# A nanobody against a RelE/ParE family toxin

The target is a type II toxin-antitoxin system RelE/ParE family toxin from Actinomycetes: MHDVVYFRRPDSGVMPGRDYLKTLPTKVRATMVACLMAVAEAPPKRFAGGGYWEAMHGEMTGWFEVRVDGKDRMHHRLFCRLDYEAKGHDKPLLVVIAGMSKPFRTRFATSDYASVRELGEEYYAQNPRSIG

The starting binder is a nanobody (VHH): QVQLQESGGGLVQAGGSLRLSCAASGTTVSTNYMGWYRQAPGKEREFVAAIYTDGSTDYADSVKGRFTISRDNAKNTVYLQMNSLKPEDTAVYYCAVLLRSSYPPITMLYWGQGTQVTVSS

The predicted pose of the binder on its target:
């Protein structure tokens, strides 16, 4: 069982994943949160989420995404890490780092993924972790 | 700085027509996803129509055959031609463009201020 937490940037206090969730349509946000809670109770690396939870590959190896498609014709994505080394936490963490949306039939740019990885580096750069 | 300025809304009787315009600045309509969305009171914003960079279009089922999205690249403007209007089309209509933000790194729609369309029975 994992605890679900949100990365909080140390310098600004901004929580990109939480702030992103606030921008979503109500049903999409509820589905993402339900997915996070279900995954956190299962072993997340082995969770078969019916397409809602996927391990990422390539430059994003070690990342996981929550995938929800809305009636707004948007792909909604939440980018997560699994942290087994966070000081002060008895349980492993399912860390929500950031989220992004795109219209159907479009792609995220390489620079979008690089920006997500940079936020992940900020998260891992300190222990105890910066969480809000 | 991106700005989307909707116009052309108003009051119209059922069966009537309106043409909405979305003048864009700080971004280029021909190289970005552009969409129309609408929000009726007490409801969530919903998809209406989109035009993609390749010029292809998509429509919500409720408006197919009645609404047409188009763009004029020289004027950097997107249009929504709305024909055979029904009372259920009453809403604030928003123009949208896909933007990327570097902080936080969010790729999401940027919205205009909206224009009211009211269809009386």
């Amino acid at each position: 069982m994992h605890d679900v937490v949100y990365f909080r940037r140390p310098d600004s206090g901004v929580m990109p994943g939480r702030d992103y969730l606030k921008t979503l349509p109500t049903k999409v946000r509820a589905t993402m949160v339900a997915c996070l809670m279900a995954v956190a109770e299962a072993p997340p690396k082995r969770f078969a989420g019916g397409g809602y939870w996927e391990a990422m590959h390539g430059e994003m190896t070690g990342w996981f995404e929550v995938r929800v498609d809305g009636k707004d014709r948007m792909h909604h994505r939440l980018f997560c890490r699994l942290d087994y080394e966070a000081k002060g936490h008895d349980k492993p963490l399912l860390v929500v780092i950031a989220g992004m949306s795109k219209p159907f039939r479009t792609r995220f740019a390489t620079s979008d993924y690089a920006s997500v990885r940079e936020l992940g580096e900020e998260y891992y750069a300190q222990n105890p972790r910066s969480i809000g | 700085q991106v700005q989307l300025q909707e116009s052309g809304g108003g009051l119209v009787q059922a069966g009537g027509s309106l043409r909405l315009s979305c003048a864009a600045s700080g971004t280029t309509v021909s190289t970005n996803y552009m969409g129309w969305y609408r929000q009726a009171p007490g409801k969530e914003r919903e998809f209406v129509a989109a035009i993609y960079t390749d010029g292809s279009t998509d429509y919500a089922d409720s408006v197919k055959g009645r609404f047409t999205i188009s763009r004029d690249n020289a004027k950097n403007t997107v249009y929504l031609q709305m024909n055979s209007l029904k009372p259920e089309d009453t809403a604030v209509y928003y123009c949208a463009v896909l933007l990327r933000s570097s902080y936080p790194p969010i790729t999401m729609l940027y919205w205009g201020q909206g224009t009211q369309v009211t269809v009386s029975s």

The site spans target helices (including P16, Y20, T23, D112, S115 and L119), strands (R73, M74 and A98 to P103) and loops (R9, D72, R105). Initially, the binder's CDR3 lies against the helices and strands, CDR2 meets R73 and R105, CDR1 touches P103, and the framework rests on D72 and R73. Numbering is sequential along each chain, with no antibody scheme.

Every structure and binding outcome here is computed, not measured. Each step makes substitutions in the reference, the best binder so far, and is compared with it.

## Step 1: T53P + I106F + M108N

T53P + I106F + M108N is predicted to boost binding greatly, giving a new reference. In CDR3, I106 lies against target Y20, whereas F106 sits among target M100, S115, V116 and L119, a largely nonpolar patch that plausibly suits an aromatic ring. N108 gives up methionine's contact with target T23 and only grazes M74 and S101. Position 53, in CDR2, has no stable contact either way. No substitution can be credited separately.

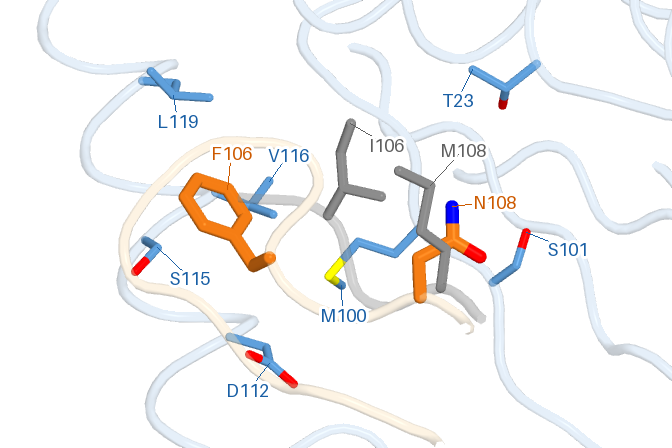
I106F + M108N near target T23, M100, S115, V116 and L119, with old side chains gray, new ones orange and target residues blue. Throughout, dashed lines are the polar contacts of just the one model drawn; the discussion ignores those that don't recur across predictions.

## Step 2: Y103E

With Y103E, predicted binding is improved. This CDR3 tyrosine has no lasting contact in the reference, but glutamate forms a salt bridge with target R9. The charge pairing probably explains the gain, and E103 is carried forward.

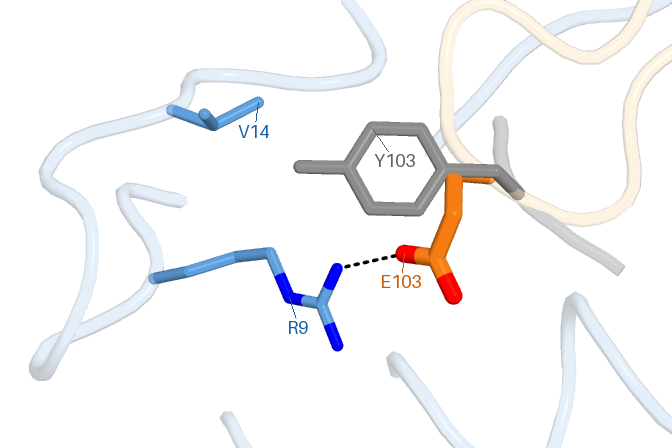
Y103E with target R9 and V14.

## Step 3: N108P

N108P is predicted to bind far worse. In the reference, N108 now rests on target T23; with proline, no reliable pose emerges. Proline restricts the backbone and lacks an amide hydrogen, so it may distort CDR3. Asparagine stays.

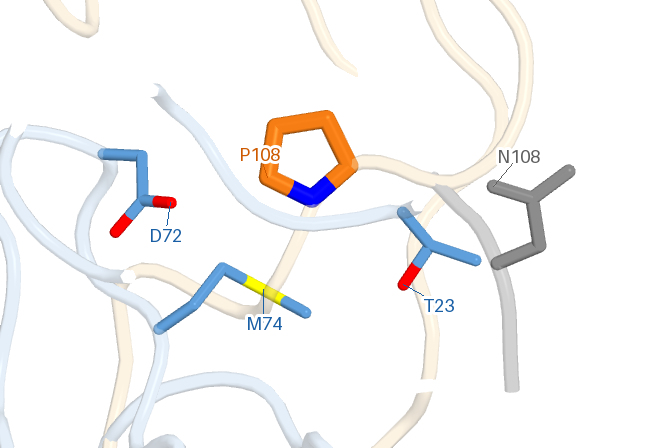
N108P near target T23, D72 and M74, with the variant laid onto the earlier pose.

## Step 4: E103I

E103I weakens the modelled interaction. Nonpolar isoleucine cannot replace the salt bridge to target R9 and finds no other steady partner, so glutamate is retained.

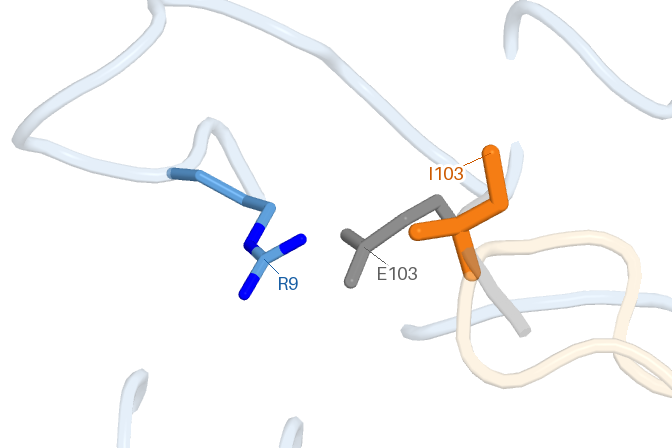
E103I with target R9.

## Step 5: T57Q + D58E

For T57Q + D58E, in CDR2, predicted binding is reduced, and neither is kept. Q57 loses threonine's faint contact with target R105. The longer E58 preserves aspartate's salt bridge to target R73 and also reaches R105. The contacts do not explain the decline, a reminder that an added salt bridge guarantees nothing.

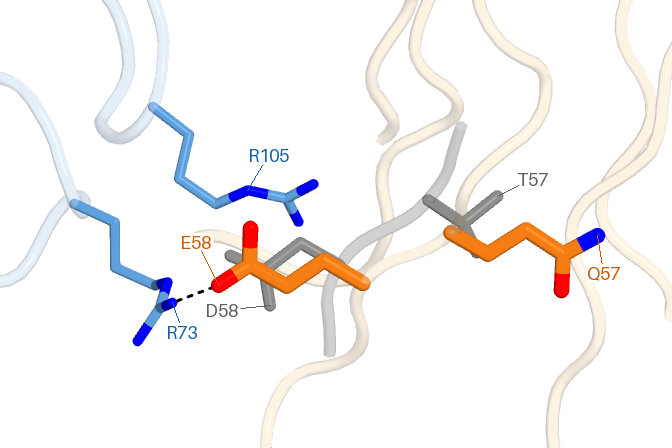
T57Q + D58E with target R73 and R105.

## Step 6: R100G

R100G is predicted to diminish binding sharply and is discarded. This CDR3 arginine only brushes target D112, yet with glycine both that contact and the bridge from binder E103 to target R9 disappear. Glycine's flexibility may unsettle the loop that positions E103.

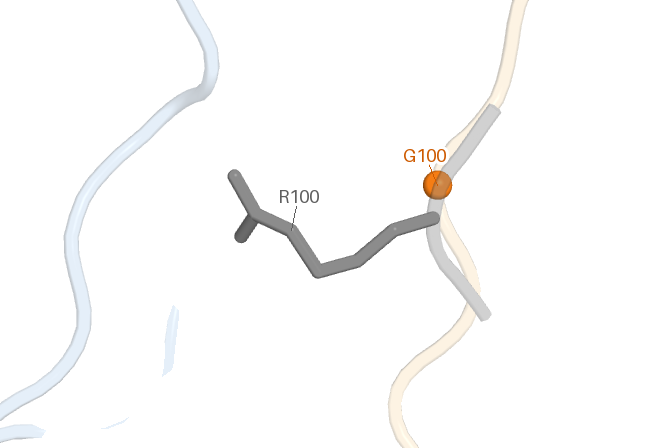
R100G, with the old binder laid onto the new pose and no target residue close enough to draw.

## Step 7: E103R

The modelled interaction gets much weaker with E103R. The salt bridge to target R9 is lost, and R103 makes no stable contact. Repulsion between the arginines could explain why this costs more than neutral isoleucine. The reference stands.

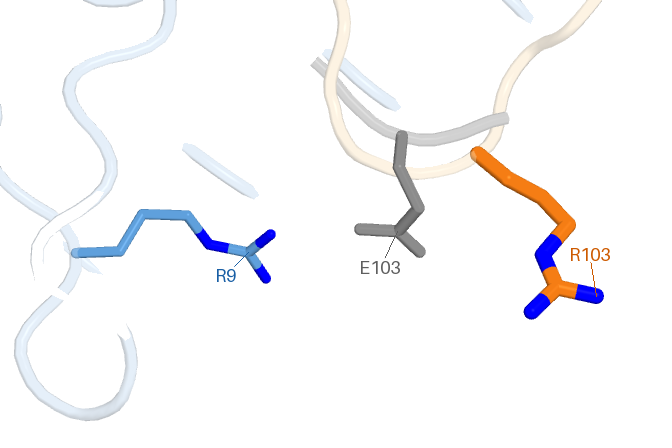
E103R with target R9.

## Step 8: Y59F + P105A + F106W

Y59F + P105A + F106W is predicted to bind far worse and is dropped. In CDR2, F59 keeps the backbone hydrogen bond to target R73. In CDR3, A105 loses proline's packing on target T23 and just skims V14, P16 and D19, while W106 covers phenylalanine's patch plus P16 and V116. The pose shifts, and binder P104 leaves target P16. A bulkier ring or a looser loop could be responsible.

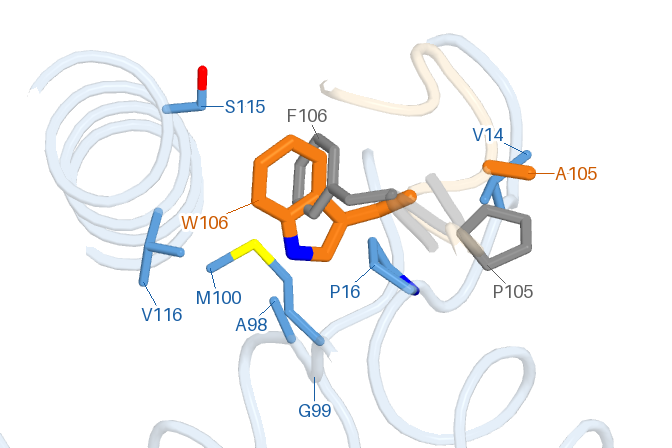
P105A + F106W near target V14, P16, M100, S115 and V116.

## Step 9: E103R + N108H

With E103R + N108H, predicted binding is reduced, so the reference is unchanged. R103 again forfeits the bridge to target R9, while H108 lies on target T23 as asparagine does. The setback is smaller than with E103R alone, suggesting that histidine helps here.

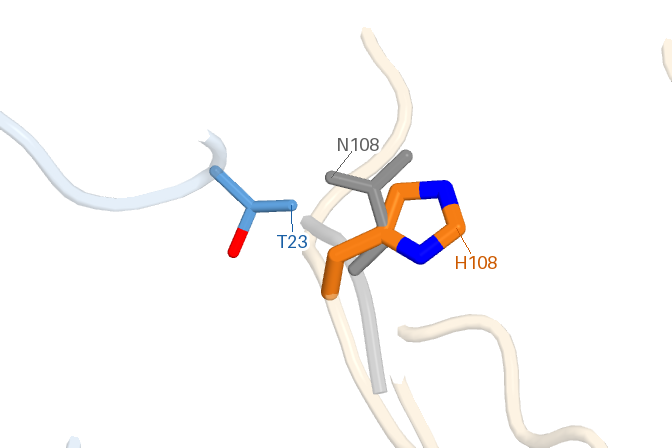
N108H with target T23.

## Step 10: T107M

T107M, in CDR3, is predicted to diminish binding and is not kept. Threonine hydrogen-bonds to the backbone of target S101. Methionine bonds there through its own backbone and packs against target K102, R107 and F108, but has no hydroxyl. A small polar side chain apparently fits this strand better.

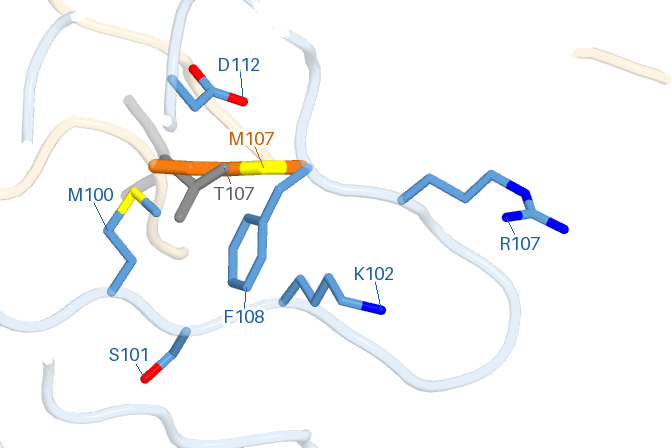
T107M near target S101, K102, R107 and F108, with the old binder laid onto the new pose.

## Step 11: L98I

L98I makes the modelled interaction weaker. This CDR3 leucine rests on target M74 and P103; isoleucine also touches S101 and K102. However, the pose moves, separating binder E103 from target R9 and binder P104 from target P16. Branching closer to the backbone may redirect the loop. Leucine stays.

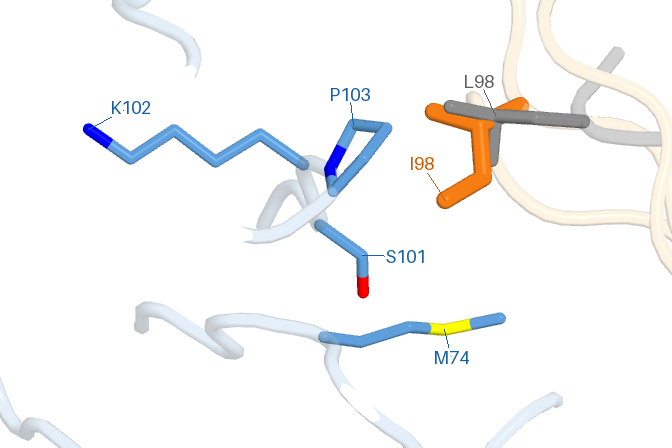
L98I with target M74, S101, K102 and P103.

## Step 12: D58E + E103W

For D58E + E103W, predicted binding is greatly reduced, and both are discarded. The original residues form salt bridges to target R73 and R9, respectively. Tryptophan removes the charge facing R9, but the variant has no dependable pose, so its contacts cannot be read or the loss apportioned.

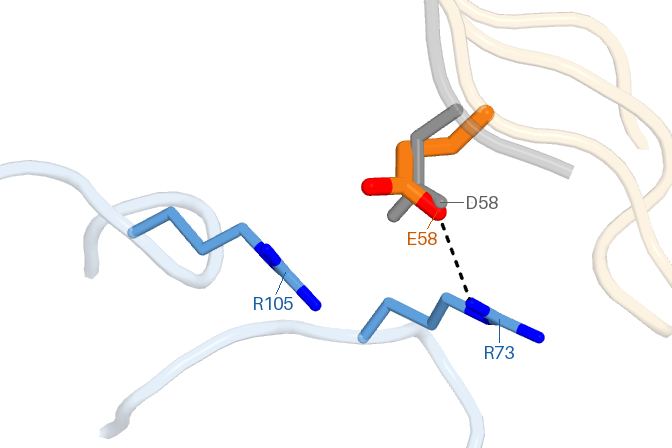
D58E with target R73 and R105.

## Step 13: R100H + P104W

R100H + P104W is predicted to bind much worse and is set aside. H100 turns a marginal contact with target D112 into a hydrogen bond, and W104 spreads from target P16 onto V14 and D19. Yet binder E103 loses its bridge to target R9. Either substitution might disturb the shape of CDR3.

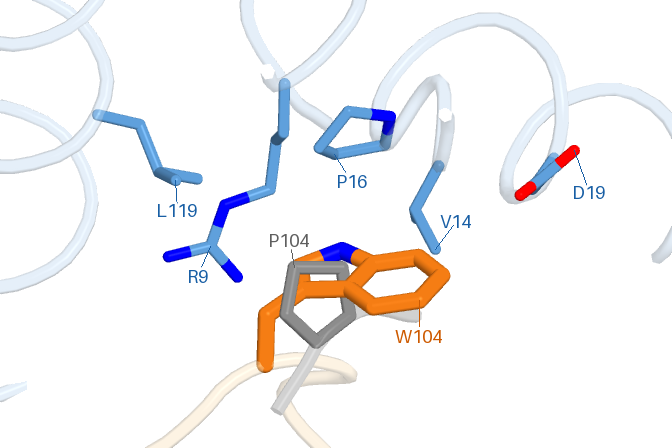
P104W with target R9, V14, P16, D19 and L119.

## Step 14: Y52N

Y52N is predicted to boost binding and becomes the reference. The CDR2 tyrosine lies against target P103 and T106 and hydrogen-bonds to the backbone of F104, whereas the smaller asparagine only grazes P103 and T106. These contacts do not account for the gain.

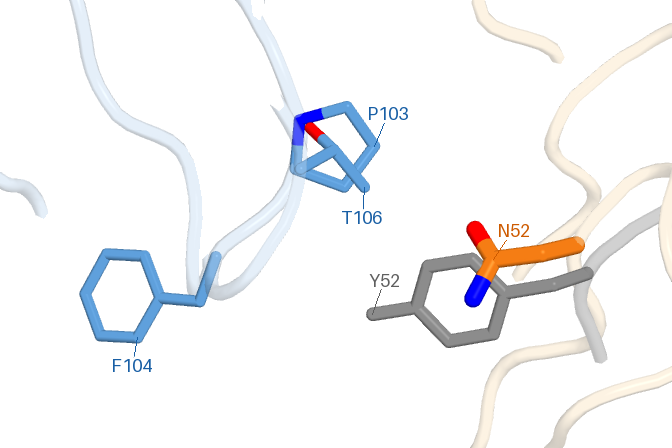
Y52N with target P103, F104 and T106.

## Step 15: L98F + T107L

The modelled interaction gets far weaker with L98F + T107L, and neither is retained. F98 extends leucine's contacts to target S101 and K102. L107 trades the hydrogen bond to S101 for packing on target M100, F108 and D112. Elsewhere, binder P105 and N108 leave target T23, and framework E44 loses a salt bridge to target K27. The added bulk may displace the loop.

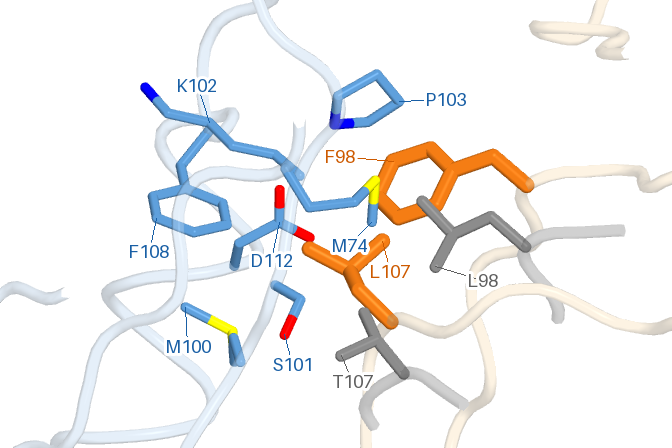
L98F + T107L near target M74, M100 to P103, F108 and D112.

## Step 16: N108H + L109M

With N108H + L109M, predicted binding is improved, and both join the reference. H108 maintains asparagine's contact with target T23. Next to it in CDR3, L109 has no steady partner, but flexible, nonpolar M109 reaches target M74. Step 9 hints that histidine contributes; methionine's share is not isolated.

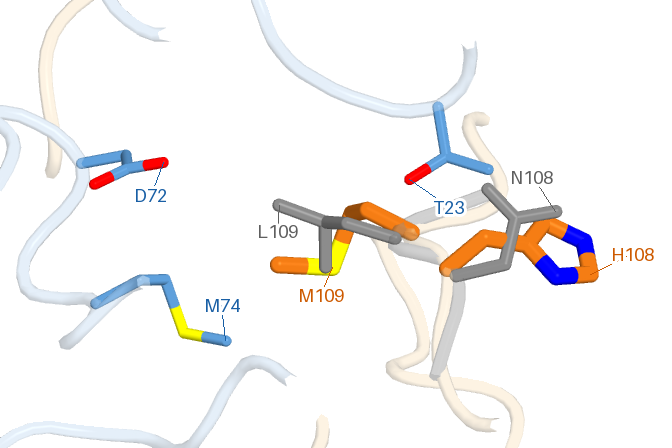
N108H + L109M with target T23, D72 and M74.

## Step 17: Y59D + T107L

Y59D + T107L is predicted to diminish binding greatly and is dropped. D59 loses the backbone hydrogen bond to target R73, and L107 exchanges the bond to target S101 for packing on F108. Framework Y37 and E44 also part from target D72 and K27. Either lost hydrogen bond could matter.

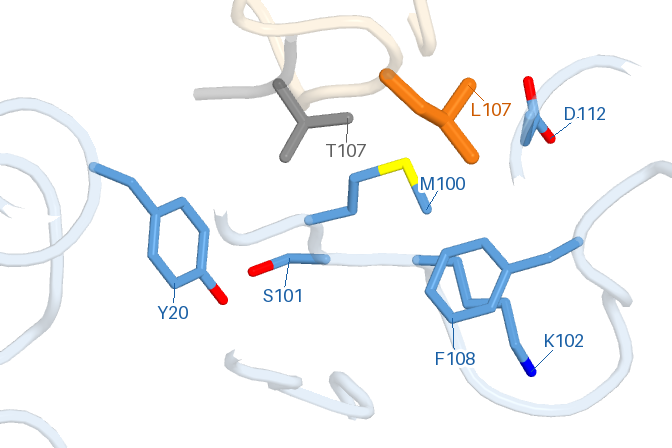
T107L near target Y20, M100, S101, K102, F108 and D112.

## Step 18: T57I

T57I leaves predicted binding essentially unchanged, so the reference stands. Threonine scarcely reaches target R105 and isoleucine has no stable contact, suggesting that this CDR2 position adds little directly.

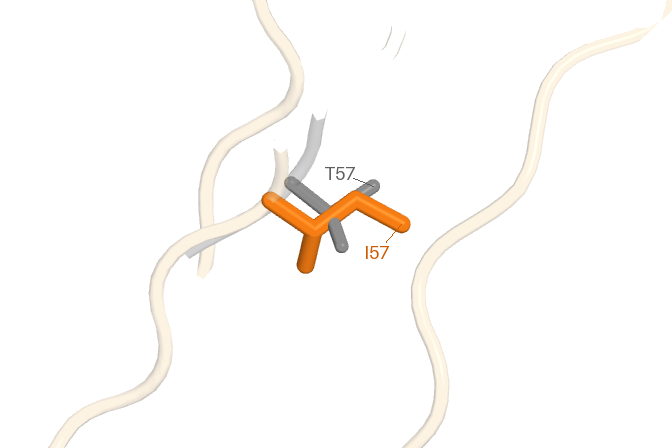
T57I, with no target residue close enough to draw.

## The final design

The best design carries Y52N + T53P + Y103E + I106F + M108H + L109M. It has a confidently modelled interface and is predicted to bind far better than the start.

Its sequence is: QVQLQESGGGLVQAGGSLRLSCAASGTTVSTNYMGWYRQAPGKEREFVAAINPDGSTDYADSVKGRFTISRDNAKNTVYLQMNSLKPEDTAVYYCAVLLRSSEPPFTHMYWGQGTQVTVSS

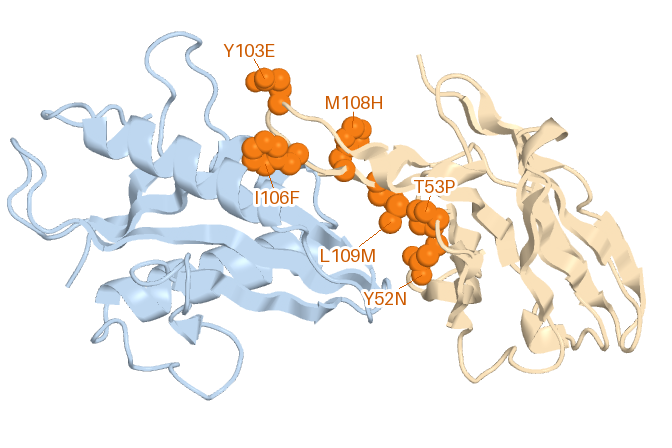
The final complex, with the target pale blue, the binder pale orange and side chains that differ from the start as orange spheres.

## What this target wants

The predictions favor an interface carried largely by CDR3: an acidic residue at binder 103 facing target R9, leucine at 98 on target M74 and P103, and small, polar threonine at 107 bonding to the target S101 backbone. Arginine at 100, near target D112, and prolines at 104 and 105, on target P16 and T23, may hold the loop in shape. Phenylalanine at 106 on target M100, S115 and L119, histidine at 108 on T23, and methionine at 109 on M74 also appear suitable, though each arrived in combination.

Outside CDR3, the models favor asparagine over tyrosine at binder 52. They retain binder D58 and Y59 on target R73, Y33 on M74 and P103, and framework Y37, F47 and E44 against D72, R73 and K27.

The predictions argue against positive or nonpolar residues at binder 103, glycine at 100, proline at 108, isoleucine at 98 and larger hydrophobic side chains at 107. Extra local contacts repeatedly accompany weaker predicted binding, so each substitution is best judged by what happens to the whole interface.